Engineering a minibinder against a Paraburkholderia antitoxin-domain protein

One glutamate stands out on the target's helical surface, held by two arginines of the starting binder at the edge of a nonpolar patch. The target is an antitoxin Xre/MbcA/ParS-like toxin-binding domain-containing protein from Paraburkholderia, and the binder is a helical miniprotein of 86 residues. All structures and binding effects described here are computed, not measured.

Target sequence: MAGLENYYAGDESWDNLEKLALKEYKDVPEVREISARLGENLGLACVIYATIGCGGAEWLDQKVPVLDDLRPLDCINDPVLIKRLREALMRFPV

Starting binder: MRLLLRIMRRVLEEYSDEELRRAYERFRRIYEIIRRGRGYGEDSREVYREMREIMEEMLELLRNMDSPDVEMVIELIDFLLDRMSR

Backbone model:
Amino acid sequence: MAGLENYYAGDESWDNLEKLALKEYKDVPEVREISARLGENLGLACVIYATIGCGGAEWLDQKVPVLDDLRPLDCINDPVLIKRLREALMRFPV
Amino acid sequence: MRLLLRIMRRVLEEYSDEELRRAYERFRRIYEIIRRGRGYGEDSREVYREMREIMEEMLELLRNMDSPDVEMVIELIDFLLDRMSR
């Protein structure tokens, strides 16, 4: 299986993107909702909002082809699948 | 969401620079093409090449400006260019 997690660019790249998304979006109301649904992960919530925009909370329950039809919520509690989600987000035009 | 475009709008409100505004508008048009999924196929290489060129031009125009928003734009462009070099 050639999932995106095998192409993960690494934590440094993720942290750089997360930092920028946090600065811009940490106070947006929908981001708070996304963070709560992720188990209080504000950084990931900000990156999701930066990528998806309005409707990002609904996106968490949707099967996503690039995640091999997993939902974003299916990825957050598995150390391999979180890398798949992070890489997918880093490949979107930010 | 277009984080770069959002922050660039604030930079353009802070710095009245016509060349930067034109580069921003060119980037916005290219980004709309990519966002709508038109960046696949053989023409996609030309679109991404043009986007890279515009971002490099924006870096040149921004190098003598100094504000928190400019710093964020530069960091985001560096991130995007690094992703595109793979």

On binder helix 1, Arg6 and Arg10 form salt bridges with that glutamate, target Glu24, while Leu3 lies against target Leu20, Glu24 and Tyr25. Helix 4 adds nonpolar contacts through Met72, Leu76 and Phe79, and salt bridges through Glu75 and Arg83. Each mutant is built on the incumbent, the best design so far. Residues belong to the binder unless marked as the target's.

Mutant 1. Engineered into the incumbent, Arg2→Val and Leu80→Val are predicted to loosen binding. Arg2 grazes target Ala50 and Val94, and its replacement grazes target Tyr25 and Ala50. Position 80 only brushes target Val94 either way. Such faint contacts explain little, although valine's low helix propensity may contribute.

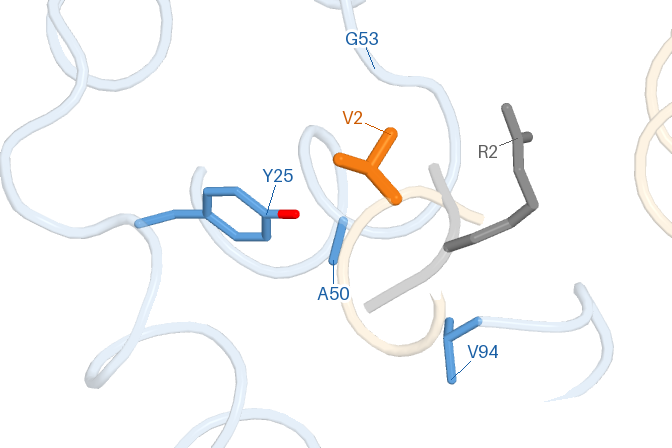
Arg2→Val, with the old side chain gray, the new one orange, and target Tyr25, Ala50, Gly53 and Val94 blue. These views use one predicted model apiece and draw its polar contacts as dashes; the text goes by what most predictions agree on, which may be fewer bonds.

Mutant 2. With the incumbent as the baseline, Ile7→Leu and Phe79→Val lower predicted affinity. Position 7 stays at the fringe of target Glu24. Phe79 spans target Ser13, Leu17 and Met90, whereas valine rests only on target Asn16. Losing the broad ring probably outweighs a new contact between Arg86 and target Ala9.

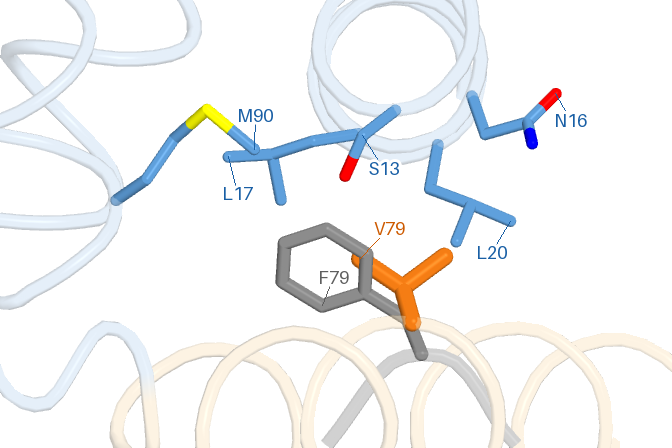
Phe79→Val beside target Ser13, Asn16, Leu17 and Met90.

Mutant 3. Versus the incumbent, the mutant carrying Met1→Tyr, Glu75→Tyr and Phe79→Arg is predicted to bind far worse. No reliable bound structure emerges. Plausible causes are the removal of Glu75's salt bridge to target Lys19 and the arrival of a charge where Phe79 covers target Leu17 and Met90.

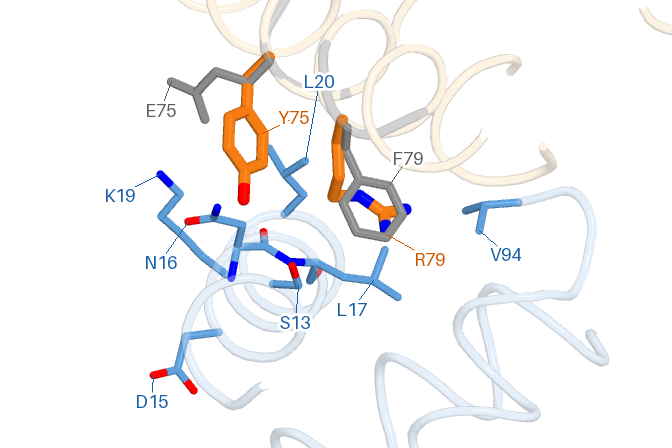
Phe79→Arg and Glu75→Tyr, laid onto the incumbent's pose near target Ser13, Leu17, Lys19 and Leu20.

Mutant 4. In this model, Met1→Leu and Phe79→Asp appear to leave the binder far worse at binding. Its placement is uncertain. Met1 hardly touches the target in the incumbent, so suspicion falls on aspartate, a short, charged substitute for a ring on a largely nonpolar surface.

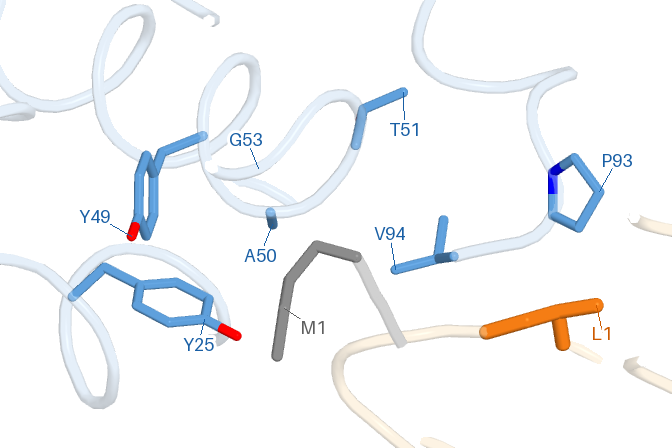
Met1→Leu, superimposed on the incumbent's pose near target Ala50, Pro93 and Val94.

Mutant 5. Introduced into the incumbent, Arg2→Asn and Arg83→Lys weaken computed binding. Arg83 pairs with target Glu87 and leans on target Met90, close to the like charge of target Arg91. Lysine keeps the positive charge, but with no dependable model of the complex, the cause stays unclear.

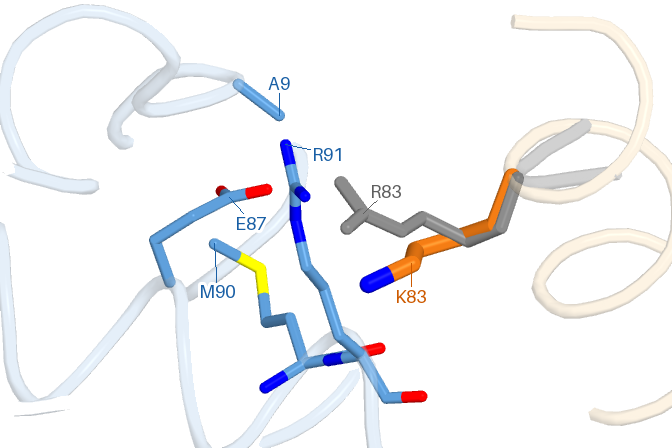
Arg83→Lys among target Ala9, Glu87, Met90 and Arg91.

Mutant 6. Taking the incumbent as the baseline, Arg2→Asp, Glu75→Ala and Leu76→Met sharply lower predicted affinity. The new contacts cannot be assigned. Alanine cannot keep the salt bridge to target Lys19, and both helix 4 edits alter side chains resting on target Leu20. The charge reversal at position 2 may also matter.

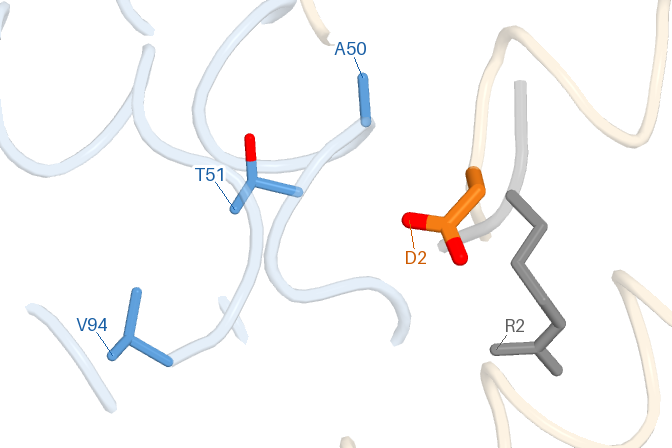
Arg2→Asp near target Ala50, Thr51 and Val94.

Mutant 7. Compared with the incumbent, the mutant with Leu3→Val and Leu4→Gln is expected to bind far worse. It finds no convincing position on the target. Valine may be too short to fill Leu3's place against target Leu20, Glu24 and Tyr25. Leu4 only skims target Val94, though glutamine there could disturb the binder's own packing.

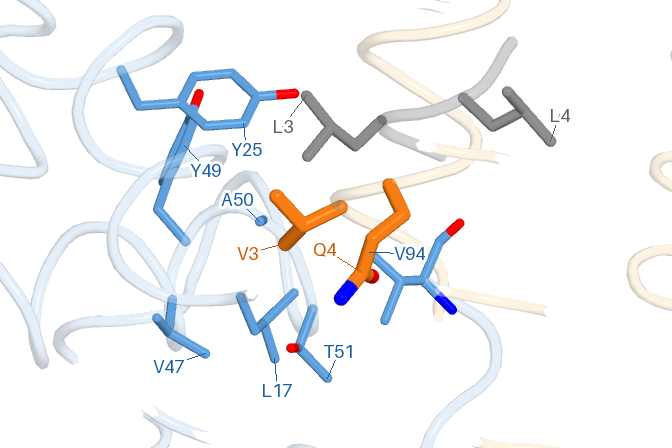
Leu3→Val and Leu4→Gln, laid onto the incumbent's pose near target Tyr25, Ala50 and Val94.

Mutant 8. In this model, Leu3→Phe and Ser16→Pro appear to leave the binder better at binding. Phe3 keeps leucine's partners and adds target Ala21 and Ala50, while its backbone hydrogen-bonds to that of target Val94. Ile7 settles against target Glu24, and Met72 leaves target Leu20. Pro16 sits in a loop without lasting target contact, so fuller packing by the ring is the likelier explanation. Both edits are carried forward.

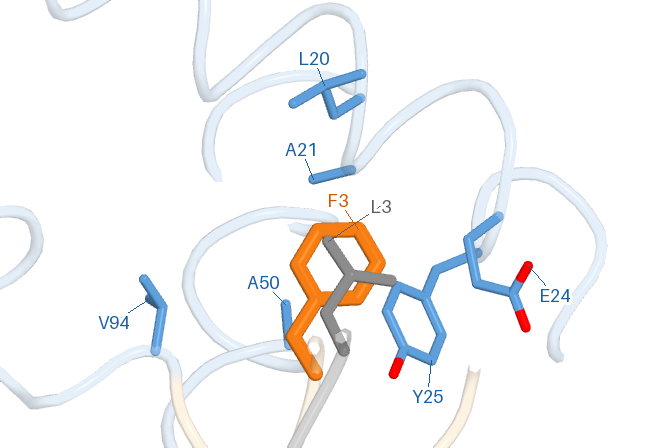
Leu3→Phe among target Leu20, Ala21, Glu24, Tyr25 and Ala50.

Mutant 9. Engineered into the incumbent, Glu57→Gln and Arg83→Met are predicted to tighten binding. Position 57, on helix 3, stays off the interface. Met83 gives up the salt bridge to target Glu87, keeps target Met90 and reaches target Ala9. Arg86 also meets target Ala9 and hydrogen-bonds to target Ser13. Added packing and relief from repulsion by target Arg91 plausibly repay the lost bridge. This mutant becomes the incumbent.

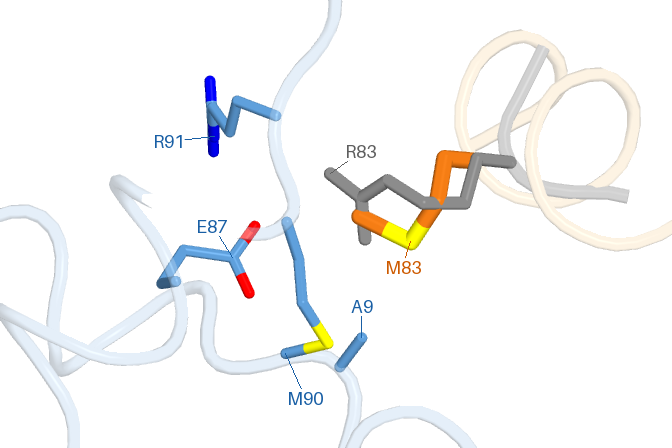
Arg83→Met among target Ala9, Glu87, Met90 and Arg91.

Mutant 10. With the incumbent as the baseline, Met1→Ala and Met84→Pro greatly lower computed affinity. Position 1 trades packing on target Pro93 for a backbone hydrogen bond, and Phe3 and Leu4 gain backbone bonds to target Val94. However, Arg2 loses target Thr51, and Arg86 loses target Ala9 and Ser13. Position 84 has no steady target partner, so proline probably acts indirectly, distorting the end of helix 4.

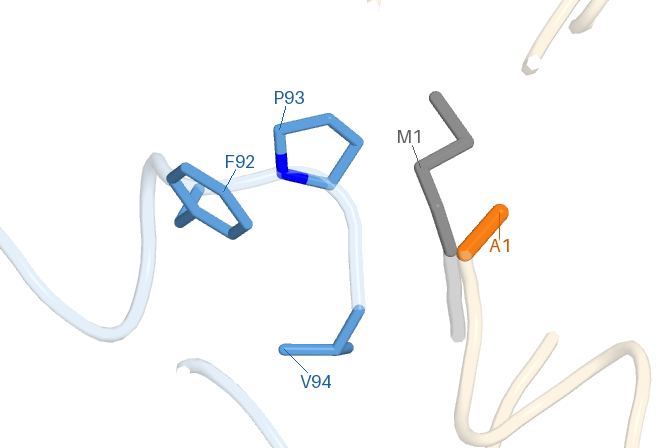
Met1→Ala beside target Phe92, Pro93 and Val94.

Mutant 11. Versus the incumbent, the mutant bearing Phe3→Tyr, Glu75→Arg and Arg86→His is predicted to bind far worse. Its bound geometry is unresolved, and each edit is suspect. Tyrosine adds a hydroxyl to a closely packed site, arginine would face the like charge of target Lys19, and histidine may not reach target Ser13.

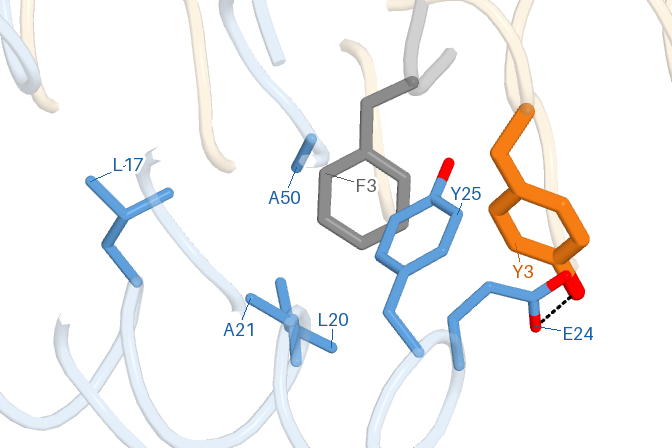
Phe3→Tyr among target Leu20, Ala21, Glu24, Tyr25 and Ala50.

Mutant 12. In this model, Arg6→His, Glu13→Arg and Arg35→Ala appear to leave the binder no better or worse at binding. His6 still lies against target Glu24 and Tyr25, and a hydrogen bond to that glutamate seems to stand in for the salt bridge. Positions 13 and 35 are off the interface. The incumbent stays.

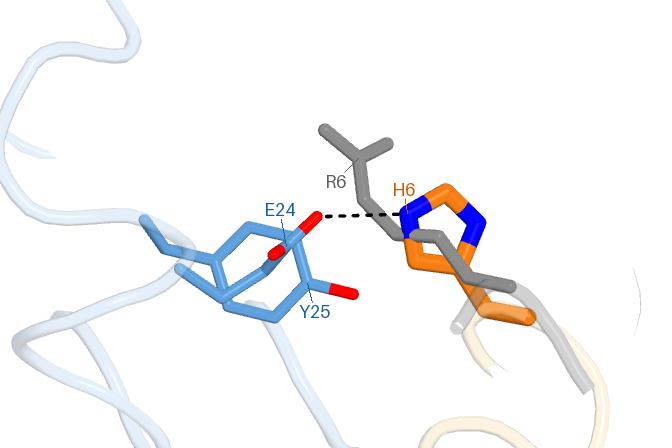
Arg6→His beside target Glu24 and Tyr25.

Mutant 13. Built into the incumbent, Glu75→Pro and Phe79→Leu severely loosen predicted binding. No trustworthy complex results. Proline cannot pair with target Lys19 and probably disrupts helix 4, while leucine offers less surface than the ring it replaces.

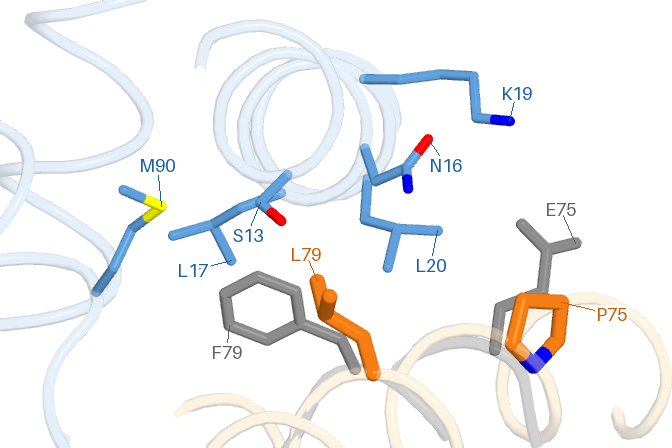
Phe79→Leu and Glu75→Pro, overlaid on the incumbent's pose near target Leu17, Lys19, Leu20 and Met90.

Mutant 14. Relative to the incumbent, Arg28→Tyr and Leu80→His keep predicted affinity near baseline. Position 28 has no steady target contact, and position 80 merely shifts from brushing target Val94 to brushing target Met90. Elsewhere, Arg2 changes hydrogen-bond partners and Arg6 swaps its salt bridge for a hydrogen bond to target Tyr25, exchanges that may cancel out. Neither edit is kept.

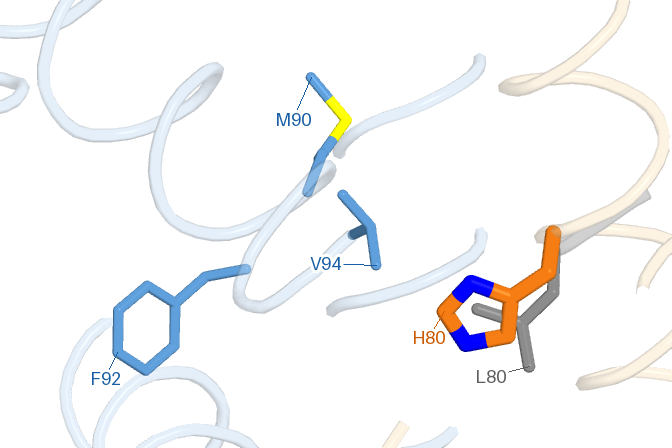
Leu80→His near target Met90, Phe92 and Val94.

Mutant 15. Versus the incumbent, the mutant with Glu32→Met, Glu75→Gln and Leu80→Asn is predicted to bind better. Where leucine made only glancing contact, Asn80 fits against target Pro93 and Val94 and hydrogen-bonds to the latter's backbone. Met1 and Phe3 gain backbone bonds to the same target segment. Gln75 keeps target Leu20 but loses the salt bridge, and position 32 stays off the interface. A firmer hold on the end of the target chain probably explains the gain. All three edits are carried forward.

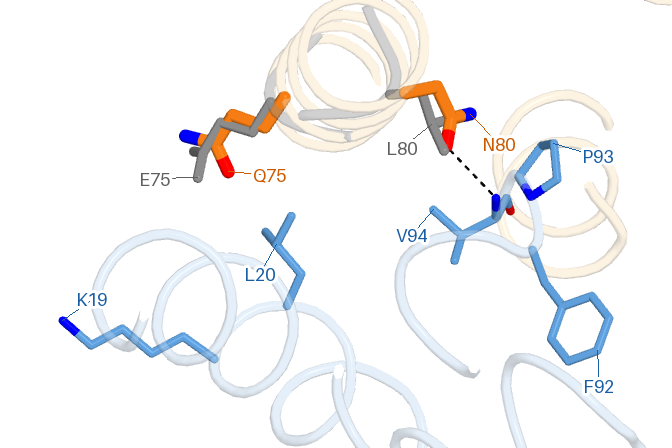
Leu80→Asn and Glu75→Gln with target Lys19, Leu20, Pro93 and Val94.

Mutant 16. In this model, Arg10→Lys and Asp82→Phe appear to leave the binder worse at binding. Lys10 retains the salt bridge to target Glu24, and position 82 still only grazes target Ser13, so the edited sites offer no clear explanation. Elsewhere, Met1 loses its bond to target Val94 and Met51 leaves target Pro93, while Arg86 changes partners.

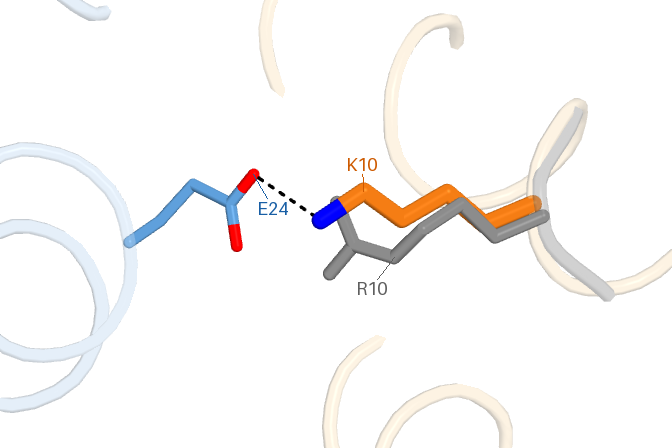
Arg10→Lys beside target Glu24.

Mutant 17. Engineered into the incumbent, Arg6→His and Gln75→Glu roughly preserve predicted binding. His6 again replaces the salt bridge to target Glu24 with a hydrogen bond. Glu75 rests on target Leu20, as glutamine does, without regaining target Lys19, which suggests that a negative charge here matters little. The incumbent stays.

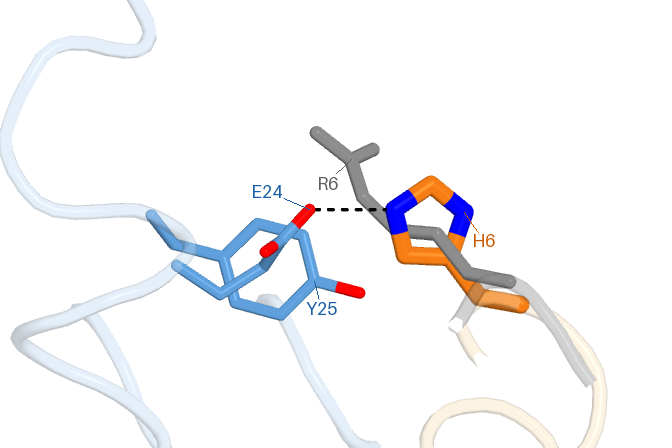
Arg6→His with target Glu24 and Tyr25.

The best design is mutant 15, predicted to bind far better than the start, with a confidently modelled interface. It carries Leu3→Phe, Ser16→Pro, Glu32→Met, Glu57→Gln, Glu75→Gln, Leu80→Asn and Arg83→Met.

Final binder: MRFLLRIMRRVLEEYPDEELRRAYERFRRIYMIIRRGRGYGEDSREVYREMREIMEQMLELLRNMDSPDVEMVIQLIDFNLDMMSR

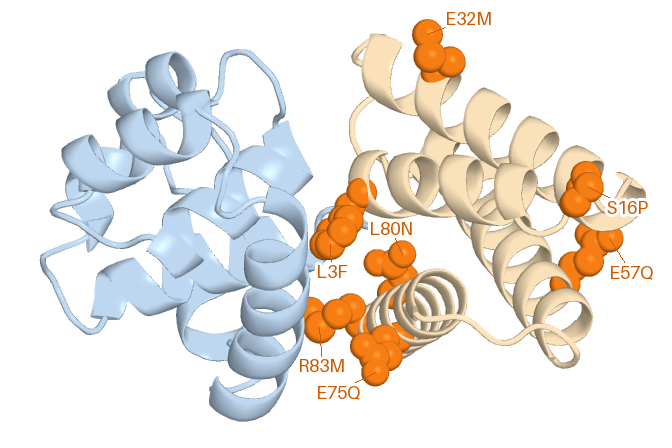
The final complex, with the target pale blue, the binder pale orange and the side chains that differ from the start as orange spheres.

Because every mutant combines edits, preferences at single positions remain inferences. The predictions favor two phenylalanine anchors: Phe3 against target Leu20, Ala21, Tyr25 and Ala50, and Phe79 across target Ser13, Leu17 and Met90. They also favor an uncharged methionine at 83, between target Ala9 and Met90, and a small amide at 80, which joins the binder's N-terminal backbone in holding target Pro93 and Val94. Target Glu24 suits positive or hydrogen-bonding partners, with arginine at 10 and arginine or histidine at 6. Arg2, bonded to the backbone of target Tyr49 and Ala50, seems worth keeping, and either glutamine or glutamate serves at 75 over target Leu20. The predictions discourage smaller or charged residues at 79, valine or tyrosine at 3, and proline within helix 4.